Substitutions in a nanobody against an Oligoflexus response regulator

The target was a response regulator from Oligoflexus sp.: MGRILAVDDSEVILAELQTILKKDGHEVFVAPNGAAGVAMAQQVAPLDVIITDFNMPEMNGVELTQAIKKDSRFSQTSIVMLTTENSTELRKQGLDAGVRVWIVKPVHGESLCKVIGKLLKPKAA

The starting nanobody, numbered sequentially along its chain, was: QVQLQESGGGLVQAGGSLRLSCAASGNPFRLRVMGWYRQAPGKEREFVAAILRRGEAYYADSVKGRFTISRDNAKNTVYLQMNSLKPEDTAVYYCASLGYDYWGQGTQVTVSS

Predicted complex (target, then binder):
């Protein structure tokens, strides 16, 4: 059970992500672009995971990652890039900006849920 | 290469208004999404508002309806109109280029009761 924000400029993809992740037991929030994503994150904090596409108009997923990390409340939030981009250079830029996991589309919903589940597993204190 | 300079802060009584300005220069690609953050003493820096180059704006819930972000792309300037100010709005306000590590030096806003 996690609190997840999905950011993508495709309404179809956002609806698919909501369906997959809610069925897996998560609370899911959505935003149609990076700036909306920043505002939604503030509204619904805390967040465990933010899933973002790379290719979005005006603010791409790496830029969104940097914007989110400007706020220390999200220092422990895992950023997952879910994108068709597979460039080594862009993946390095994402890592440097704070992206935790880079997933190249297409991905099965079950595989996405396994990745999310691993990111949400707390370790016993 | 982006430089950001805030102005317009000051002391104002509760219920009053202030207008902050942020003069921006440098790479216009990195100025597409601009915003304001604020930090009160002893608190974390928090998001206030953001604006796309096309003018669409987004706000933190705590300021929605009272603050208005706007921009003049010809002057490379971003504004924050702050109305109905409350003592809780007292903070240093920072202009930022969202998506990049560029910040202004900050401008103090103090709201007295």
């Amino acid at each position: 059970m996690g609190r997840i924000l999905a950011v993508d400029d495709s309404e179809v993809i956002l609806a698919e992500l909501q369906t997959i992740l809610k069925k897996d037991g998560h609370e899911v929030f959505v935003a149609p672009n990076g700036a909306a994503g920043v505002a939604m994150a503030q509204q619904v904090a805390p967040l465990d995971v933010i899933i973002t596409d790379f290719n979005m108009p005006e603010m791409n997923g790496v830029e969104l990652t940097q914007a989110i990390k400007k706020d220390s409340r999200f220092s422990q939030t895992s950023i997952v890039m879910l994108t068709t981009e597979n460039s080594t250079e862009l993946r390095k830029q994402g890592l440097d900006a704070g992206v935790r996991v880079w997933i190249v589309k297409p991905v099965h919903g079950e595989s996405l849920c396994k990745v999310i589940g691993k990111l949400l597993k707390p370790k016993a204190a | 290469q982006v430089q950001l300079q805030e102005s317009g802060g000051g002391l104002v009584q509760a219920g009053g208004s202030l207008r902050l300005s942020c003069a921006a220069s440098g790479n216009p690609f990195r100025l597409r999404v601009m915003g304001w953050y604020r930090q009160a003493p002893g608190k974390e820096r928090e998001f206030v508002a953001a604006i796309l180059r096309r003018g669409e704006a987004y706000y933190a819930d705590s300021v929605k309806g009272r603050f208005t972000i706007s921009r003049d792309n010809a002057k490379n300037t971003v504004y924050l109109q702050m109305n109905s100010l409350k003592p809780e709005d007292t903070a240093v306000y920072y202009c930022a280029s969202l998506g990049y590590d560029y910040w202004g030096q900050g401008t103090q806003v103090t709201v007295s009761s």

All structures and effects described here came from computational prediction rather than measurement, and real binding may differ.

In the first round, predicted binding affinity following the substitution of the binder's Arg32 to Lys, in CDR1, turned out lower. Arg32 had formed a salt bridge with the target's Glu63 while lying against the target's Glu58 and hydrogen bonding to its backbone. With lysine, the nanobody could not be placed reliably on the target. Lysine keeps the positive charge, so the loss suggested that arginine's longer reach and broad guanidinium group mattered for spanning these residues. The starting design remained the parent sequence, the one on which the next substitution was made.

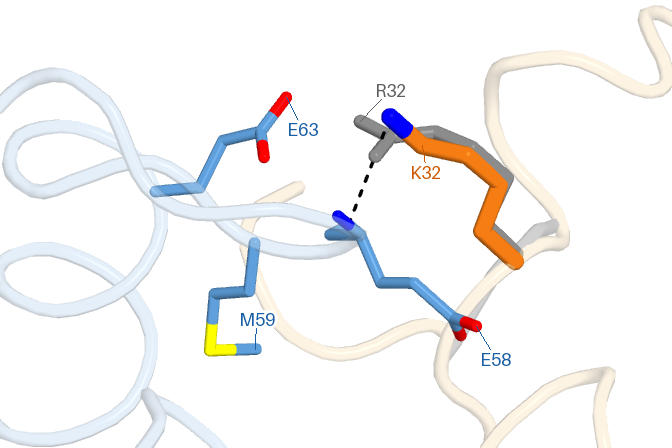
Arg32 to Lys, with the binder's old side chain in gray, its new one in orange, and the target's Glu58, Met59 and Glu63 in blue. The close-ups each come from a single predicted structure, whose polar contacts are dashed; the text counts only contacts that most of the models share.

When Val33 to Thr was put into the binder's CDR1, predicted affinity for the target fell sharply. Val33 had rested against the target's Glu58 and Met59, and the variant had no dependable bound structure. Threonine has nearly the shape of valine but carries a hydroxyl in place of a methyl group. A polar group was probably a poor match for the nonpolar side chain of Met59, and the substitution was dropped.

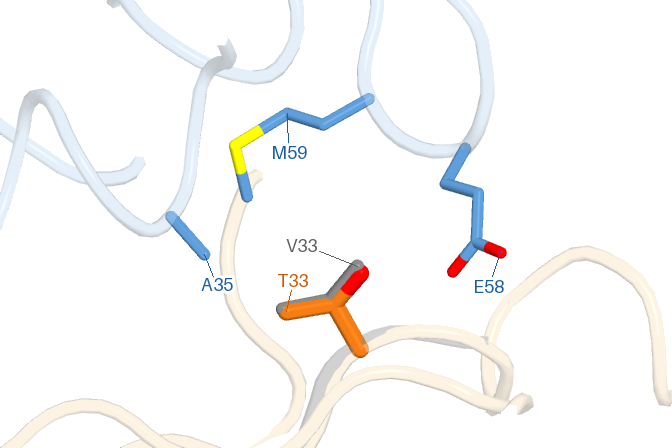
Val33 to Thr, with the variant laid onto the earlier design's pose beside the target's Ala35, Glu58 and Met59.

The next round examined Leu52 to Glu in the binder's CDR2. Predicted binding to the target was enhanced by it. Leu52 had packed against the target's Glu58, whereas the new glutamate only grazed that residue and the target's Asn33 and Ala35. These contacts did not explain the gain, particularly as neighbouring glutamates would ordinarily repel each other. The Glu52 variant became the parent sequence.

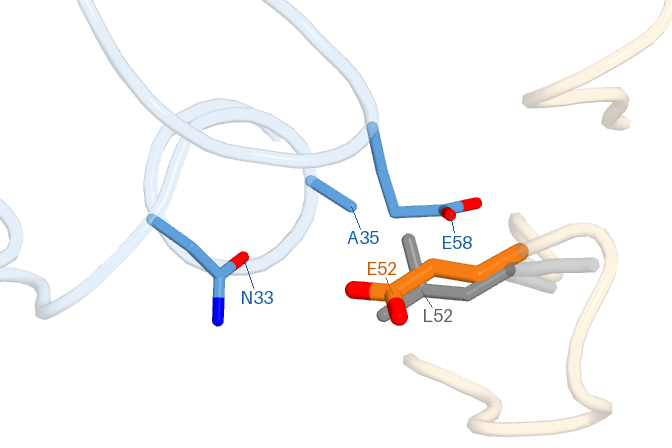
Leu52 to Glu in the binder, shown with the target's Asn33, Ala35 and Glu58.

Computed affinity following Val33 to Thr, now made in the binder carrying Glu52, turned out far lower. Valine had still been lying against the target's Glu58 and Met59, and threonine again left the binding mode uncertain. Seeing the same result in both backgrounds strengthened the inference that this spot was ill suited to a hydroxyl. Val33 was kept.

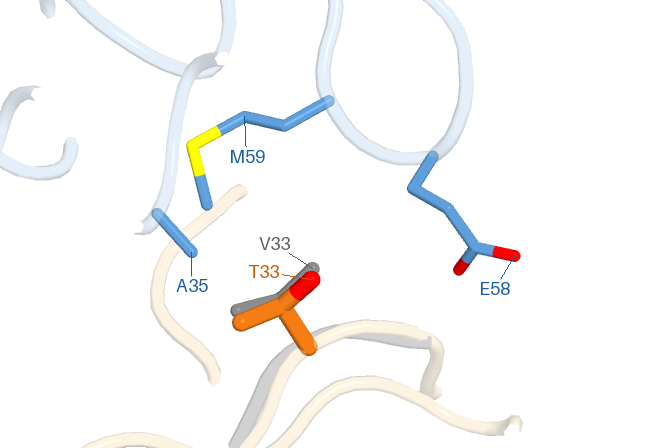
Val33 to Thr in the binder, shown with the target's Ala35, Glu58 and Met59.

When Arg32 to Lys was put into this same parent sequence, modelled affinity for the target fell steeply. The binder's arginine had retained its salt bridge to the target's Glu63 and its hydrogen bond to the backbone of the target's Glu58. No trustworthy complex emerged with lysine. Once more, a positive charge alone appeared to be insufficient, and Arg32 stayed.

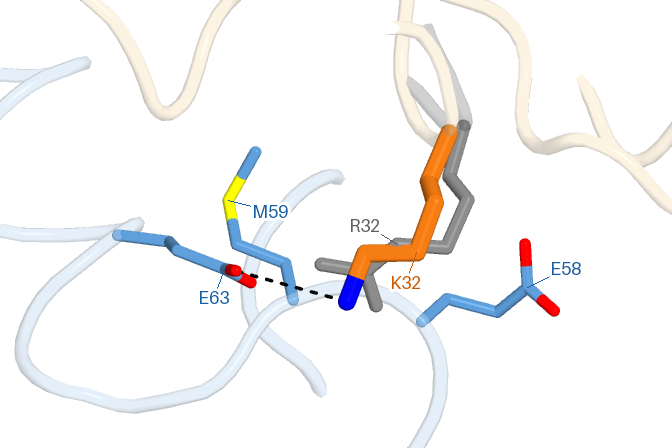
Arg32 to Lys in the binder, with Glu58, Met59 and Glu63 of the target.

Arg53 to Ser, in the binder's CDR2, was examined next, and binding was predicted to be enhanced by it. The long arginine had made only glancing contact with the target's Glu58. Serine hydrogen bonded to that residue through both its backbone and its side chain, and the binder's neighbouring Glu52 now settled against Glu58 as well. An arginine near a glutamate can look attractive on paper, but here a short side chain with a well-placed hydroxyl seemed to let the loop fit more closely. Ser53 joined Glu52 in the parent sequence.

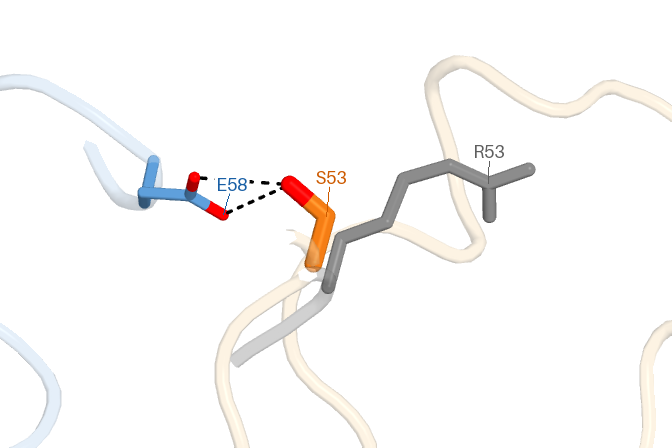
Arg53 to Ser in the binder, shown with the target's Glu58.

Predicted affinity following Gly99 to Leu, in the binder's CDR3, turned out much lower. Gly99 had lightly brushed the target's Met59, Glu63 and Gln66, and the leucine variant could not be positioned with confidence. Light contact does not always mean that there is room to fill. Leucine may have crowded the target, or the loop may have needed a backbone shape that glycine adopts more easily. The parent sequence kept Gly99.

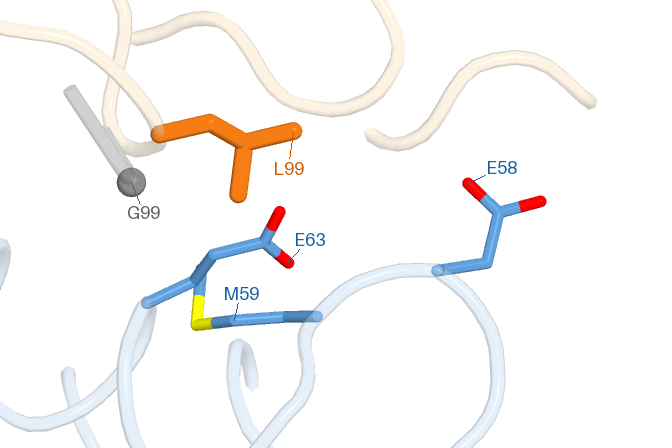
Gly99 to Leu in the binder, shown with the target's Glu58, Met59 and Glu63.

When Tyr58 to His was introduced into the binder's CDR2, expected affinity for the target dropped markedly. The tyrosine had hydrogen bonded to the target's Asn33 and lain across Ala35 and Ala36 on a target helix. With histidine, the arrangement of the complex was unresolved. Histidine is also aromatic and can form hydrogen bonds, but its smaller, more polar ring probably could not cover the alanines and reach the asparagine at once. The substitution was not carried forward.

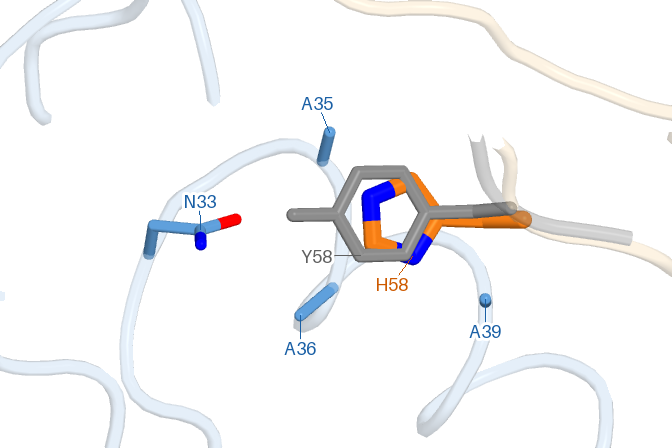
Tyr58 to His in the binder, with Asn33, Ala35, Ala36 and Ala39 of the target.

The following round examined Ser53 to Phe in the binder. Modelled binding was greatly diminished by it. The backbone hydrogen bond to the target's Glu58 survived, but the one from the serine hydroxyl was lost. The binder's Arg54 gained packing and a backbone hydrogen bond with Glu58, which evidently did not compensate. This suggested that the hydroxyl, the small size of serine, or both were valuable, and it showed that new contacts need not make a better design. Ser53 was retained.

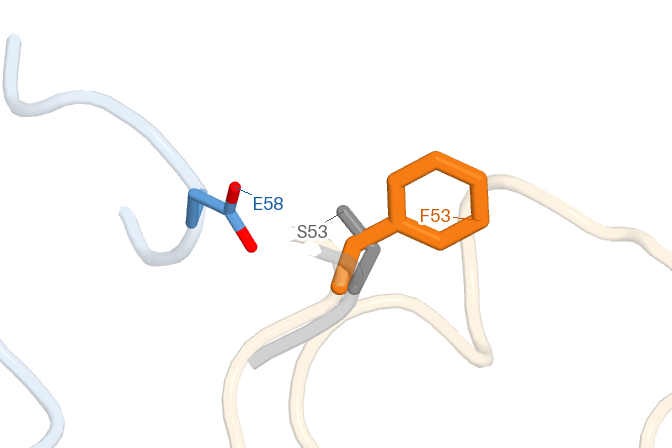
Ser53 to Phe in the binder, shown with the target's Glu58.

Computed affinity following Arg54 to Lys, also in the binder's CDR2, turned out essentially unchanged. Arginine had only skimmed the target's Glu58, and lysine did the same. The exchange that had been costly at binder position 32 was tolerated here, presumably because this side chain had no salt bridge or hydrogen bond with the target to lose. With no clear gain, the parent sequence kept Arg54.

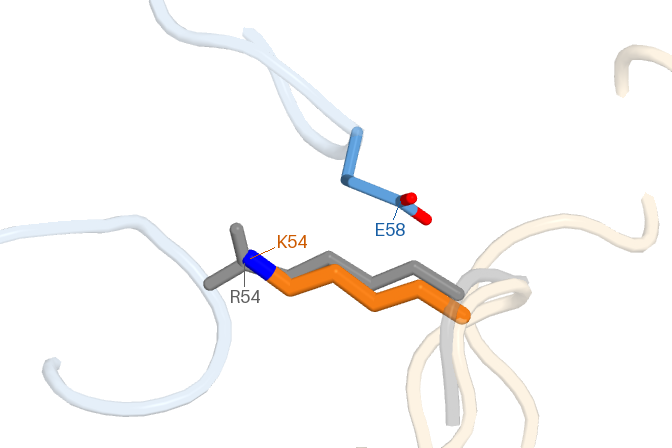
Arg54 to Lys in the binder, shown with the target's Glu58.

When Leu98 to Ile was put into the binder's CDR3, predicted affinity for the target fell a long way. Leu98 had nestled against the target's Val38 and Met59, while its backbone hydrogen bonded to the backbone of the target's Ala67. The isoleucine variant yielded no reliable placement. These side chains are alike in size and hydrophobicity, so shape was the likely cause: isoleucine branches closer to the backbone, which could disturb both the packing and the hydrogen bond. Leu98 remained.

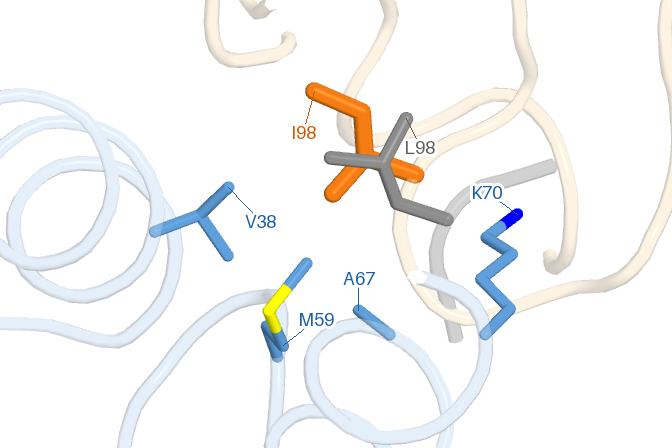
Leu98 to Ile in the binder, with Val38, Met59, Ala67 and Lys70 of the target.

Tyr100 to Ala, in the binder's CDR3, was then examined, and predicted binding was diminished by it. The tyrosine had leaned on the target's Glu63 and hydrogen bonded to it. Alanine gave up those interactions but preserved the backbone hydrogen bond to the target's Lys70. The ring and its hydroxyl therefore seemed to contribute, although the nanobody could still be placed on the target without them. Tyr100 stayed in the parent sequence.

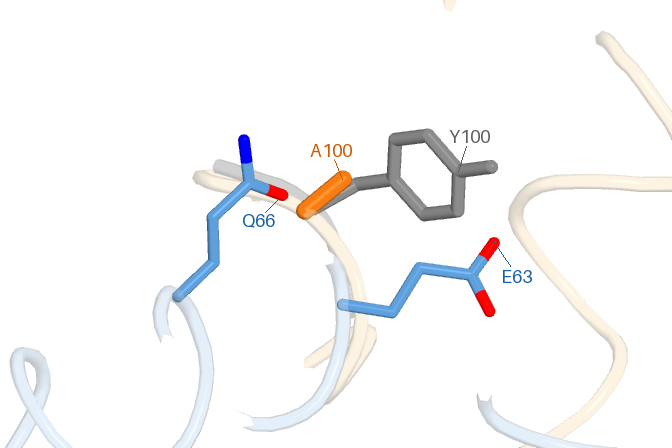
Tyr100 to Ala in the binder, shown with the target's Glu63 and Gln66.

Expected affinity following Tyr58 to Ala in the binder turned out far lower. The substitution removed the ring that had covered the target's Ala35 and Ala36, along with the hydroxyl available to the target's Asn33, and no convincing complex was obtained. Taken with the histidine result, this pointed to a need for tyrosine's full length, although neither variant separated the value of the packing from that of the hydrogen bond. The tyrosine was kept.

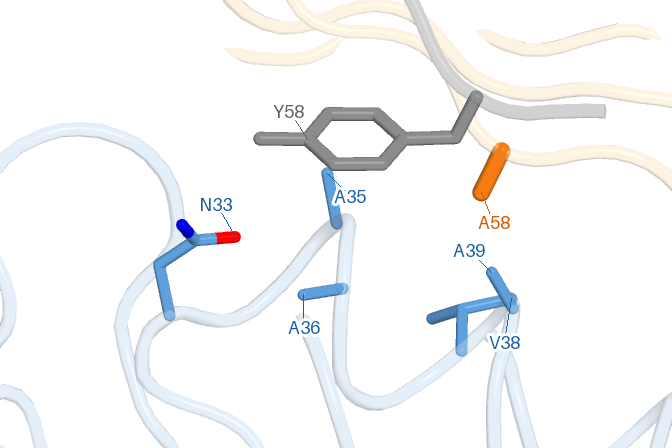
Tyr58 to Ala in the binder, with Asn33, Ala35, Ala36, Val38 and Ala39 of the target.

When Val33 to Ile was put into the binder, computed affinity for the target fell heavily. Valine's fit against the target's Glu58 and Met59 gave way to an uncertain binding mode. Isoleucine is nonpolar like valine and only one carbon larger, so the site probably had little spare room. Since the similarly sized but polar threonine had also fared badly, the position appeared to be selective for both size and chemistry. The parent sequence was left as it was.

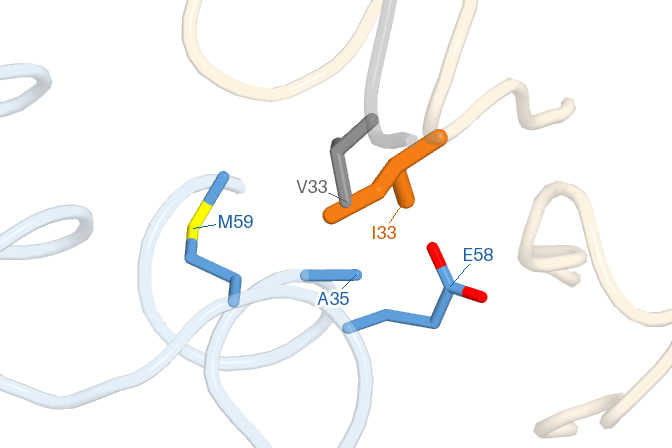
Val33 to Ile in the binder, shown with the target's Ala35, Glu58 and Met59.

Another round examined Leu98 to Gln in the binder. Binding was predicted to be severely diminished by it. Leucine had offered a nonpolar surface to the target's Val38 and Met59, and with glutamine the nanobody's position was too doubtful for new contacts to be read. Burying an amide against such residues costs it its hydrogen bonds to water and offers little in return, which may have added to the effect of losing leucine's shape. The variant was set aside.

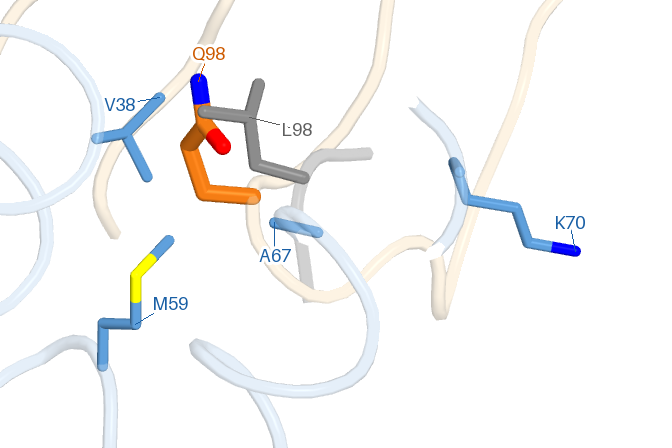
Leu98 to Gln in the binder, shown with the target's Val38, Met59, Ala67 and Lys70.

Modelled affinity following Leu98 to Gly in the binder turned out much lower. Glycine left no side chain to meet the target's Val38 and Met59, and the variant had no well-defined bound position. It could in principle have kept the backbone hydrogen bond with the target's Ala67, but it probably left a gap and loosened the loop. Isoleucine, glutamine and glycine together implied that leucine's shape, nonpolar character and bulk suited this patch, and Leu98 was again retained.

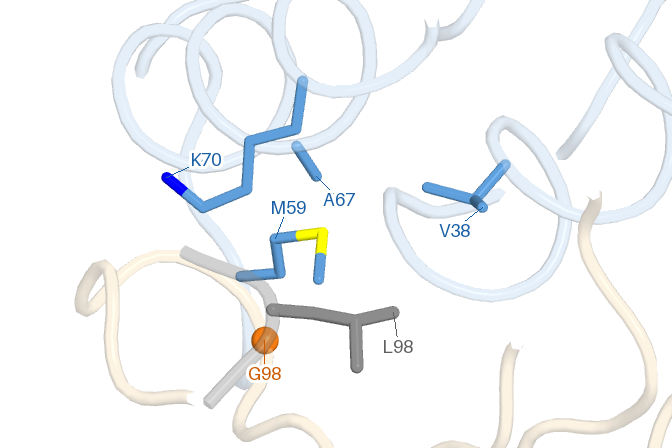
Leu98 to Gly in the binder, with Val38, Met59, Ala67 and Lys70 of the target.

When Ser97 to Asp was placed in the binder's CDR3, predicted affinity for the target fell sharply. Ser97 had made a backbone hydrogen bond to the target's Lys70, and aspartate made it too, so the contacts did not account for the loss. One possibility was that a larger, charged side chain was poorly accommodated within the nanobody at the base of the loop. The parent sequence kept Ser97.

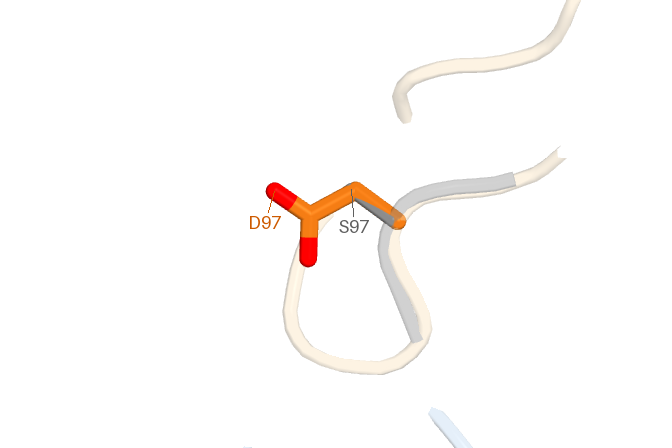
Ser97 to Asp in the binder, with no target residue near enough to be drawn.

Ser53 to Ile was examined in the binder, and computed binding was strongly diminished by it. Serine had engaged the target's Glu58 through backbone and side-chain hydrogen bonds, whereas the isoleucine variant could not be reliably located on the target. Arginine, phenylalanine and isoleucine had all done worse than serine here, consistent with a preference for a small hydrogen bond donor. Ser53 stayed.

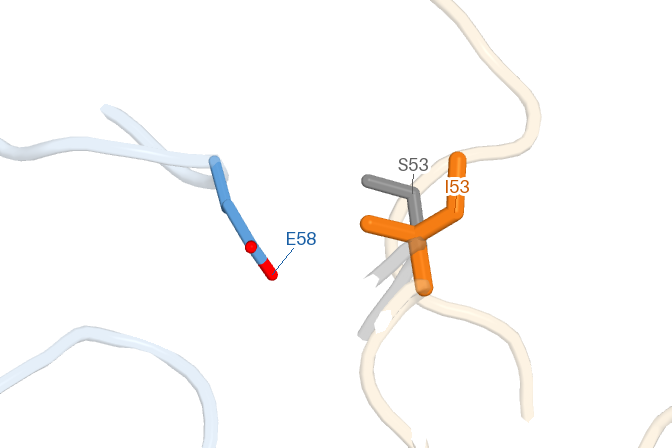
Ser53 to Ile in the binder, shown with the target's Glu58.

The best design overall carried Leu52 to Glu and Arg53 to Ser. It was predicted to bind far better than the starting nanobody, with moderate confidence in the modelled interface. Its sequence was: QVQLQESGGGLVQAGGSLRLSCAASGNPFRLRVMGWYRQAPGKEREFVAAIESRGEAYYADSVKGRFTISRDNAKNTVYLQMNSLKPEDTAVYYCASLGYDYWGQGTQVTVSS

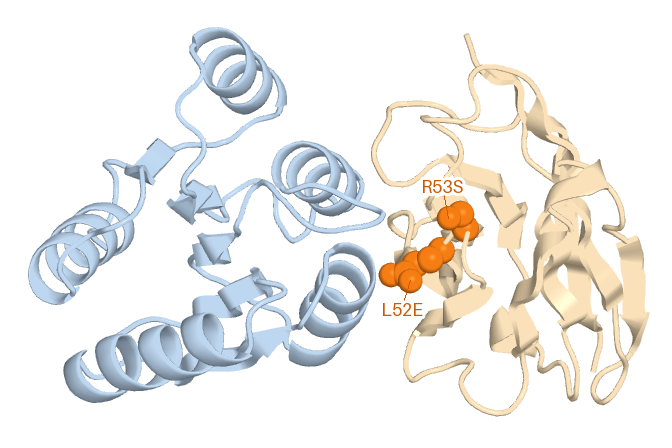
The whole final complex, with the target in pale blue, the binder in pale orange and the binder's substituted Glu52 and Ser53 side chains as orange spheres.

Overall, the predictions favored a binder that fitted closely around the target's loop residues Glu58 and Met59 and the adjoining helices. In CDR1, this meant an arginine at position 32 to pair with the target's Glu63, and a small nonpolar valine at 33 against Glu58 and Met59. In CDR2, they favored a serine at 53 to hydrogen bond with the target's Glu58, and a tyrosine at binder position 58 to span the target's Asn33, Ala35 and Ala36. Glutamate was preferred to leucine at 52, for unclear reasons and despite ending up near the like charge of the target's Glu58. In CDR3, they favored serine at 97, leucine at 98 on the target's Val38 and Met59, glycine at 99, and tyrosine at 100 on the target's Glu63, with the loop's backbone hydrogen bonding to the target's Ala67 and Lys70.

The binder's framework completed the modelled interface, with Tyr37 and Trp103 against the target's Lys70, Phe47 against its Val38, Ala39 and Gln42, and Glu44 and Asp61 hydrogen bonded to its Ser72 and Gln43, respectively. These positions were not varied, so their preferences remained unknown.

The predictions argued against added bulk at binder positions 33, 53 and 99, polar side chains at 33 and 98, smaller ones at 58, 98 and 100, and aspartate at 97. Even conservative exchanges such as Arg32 to Lys and Leu98 to Ile were disfavored where the side chain was closely engaged, and only the lightly contacting position 54 accepted one.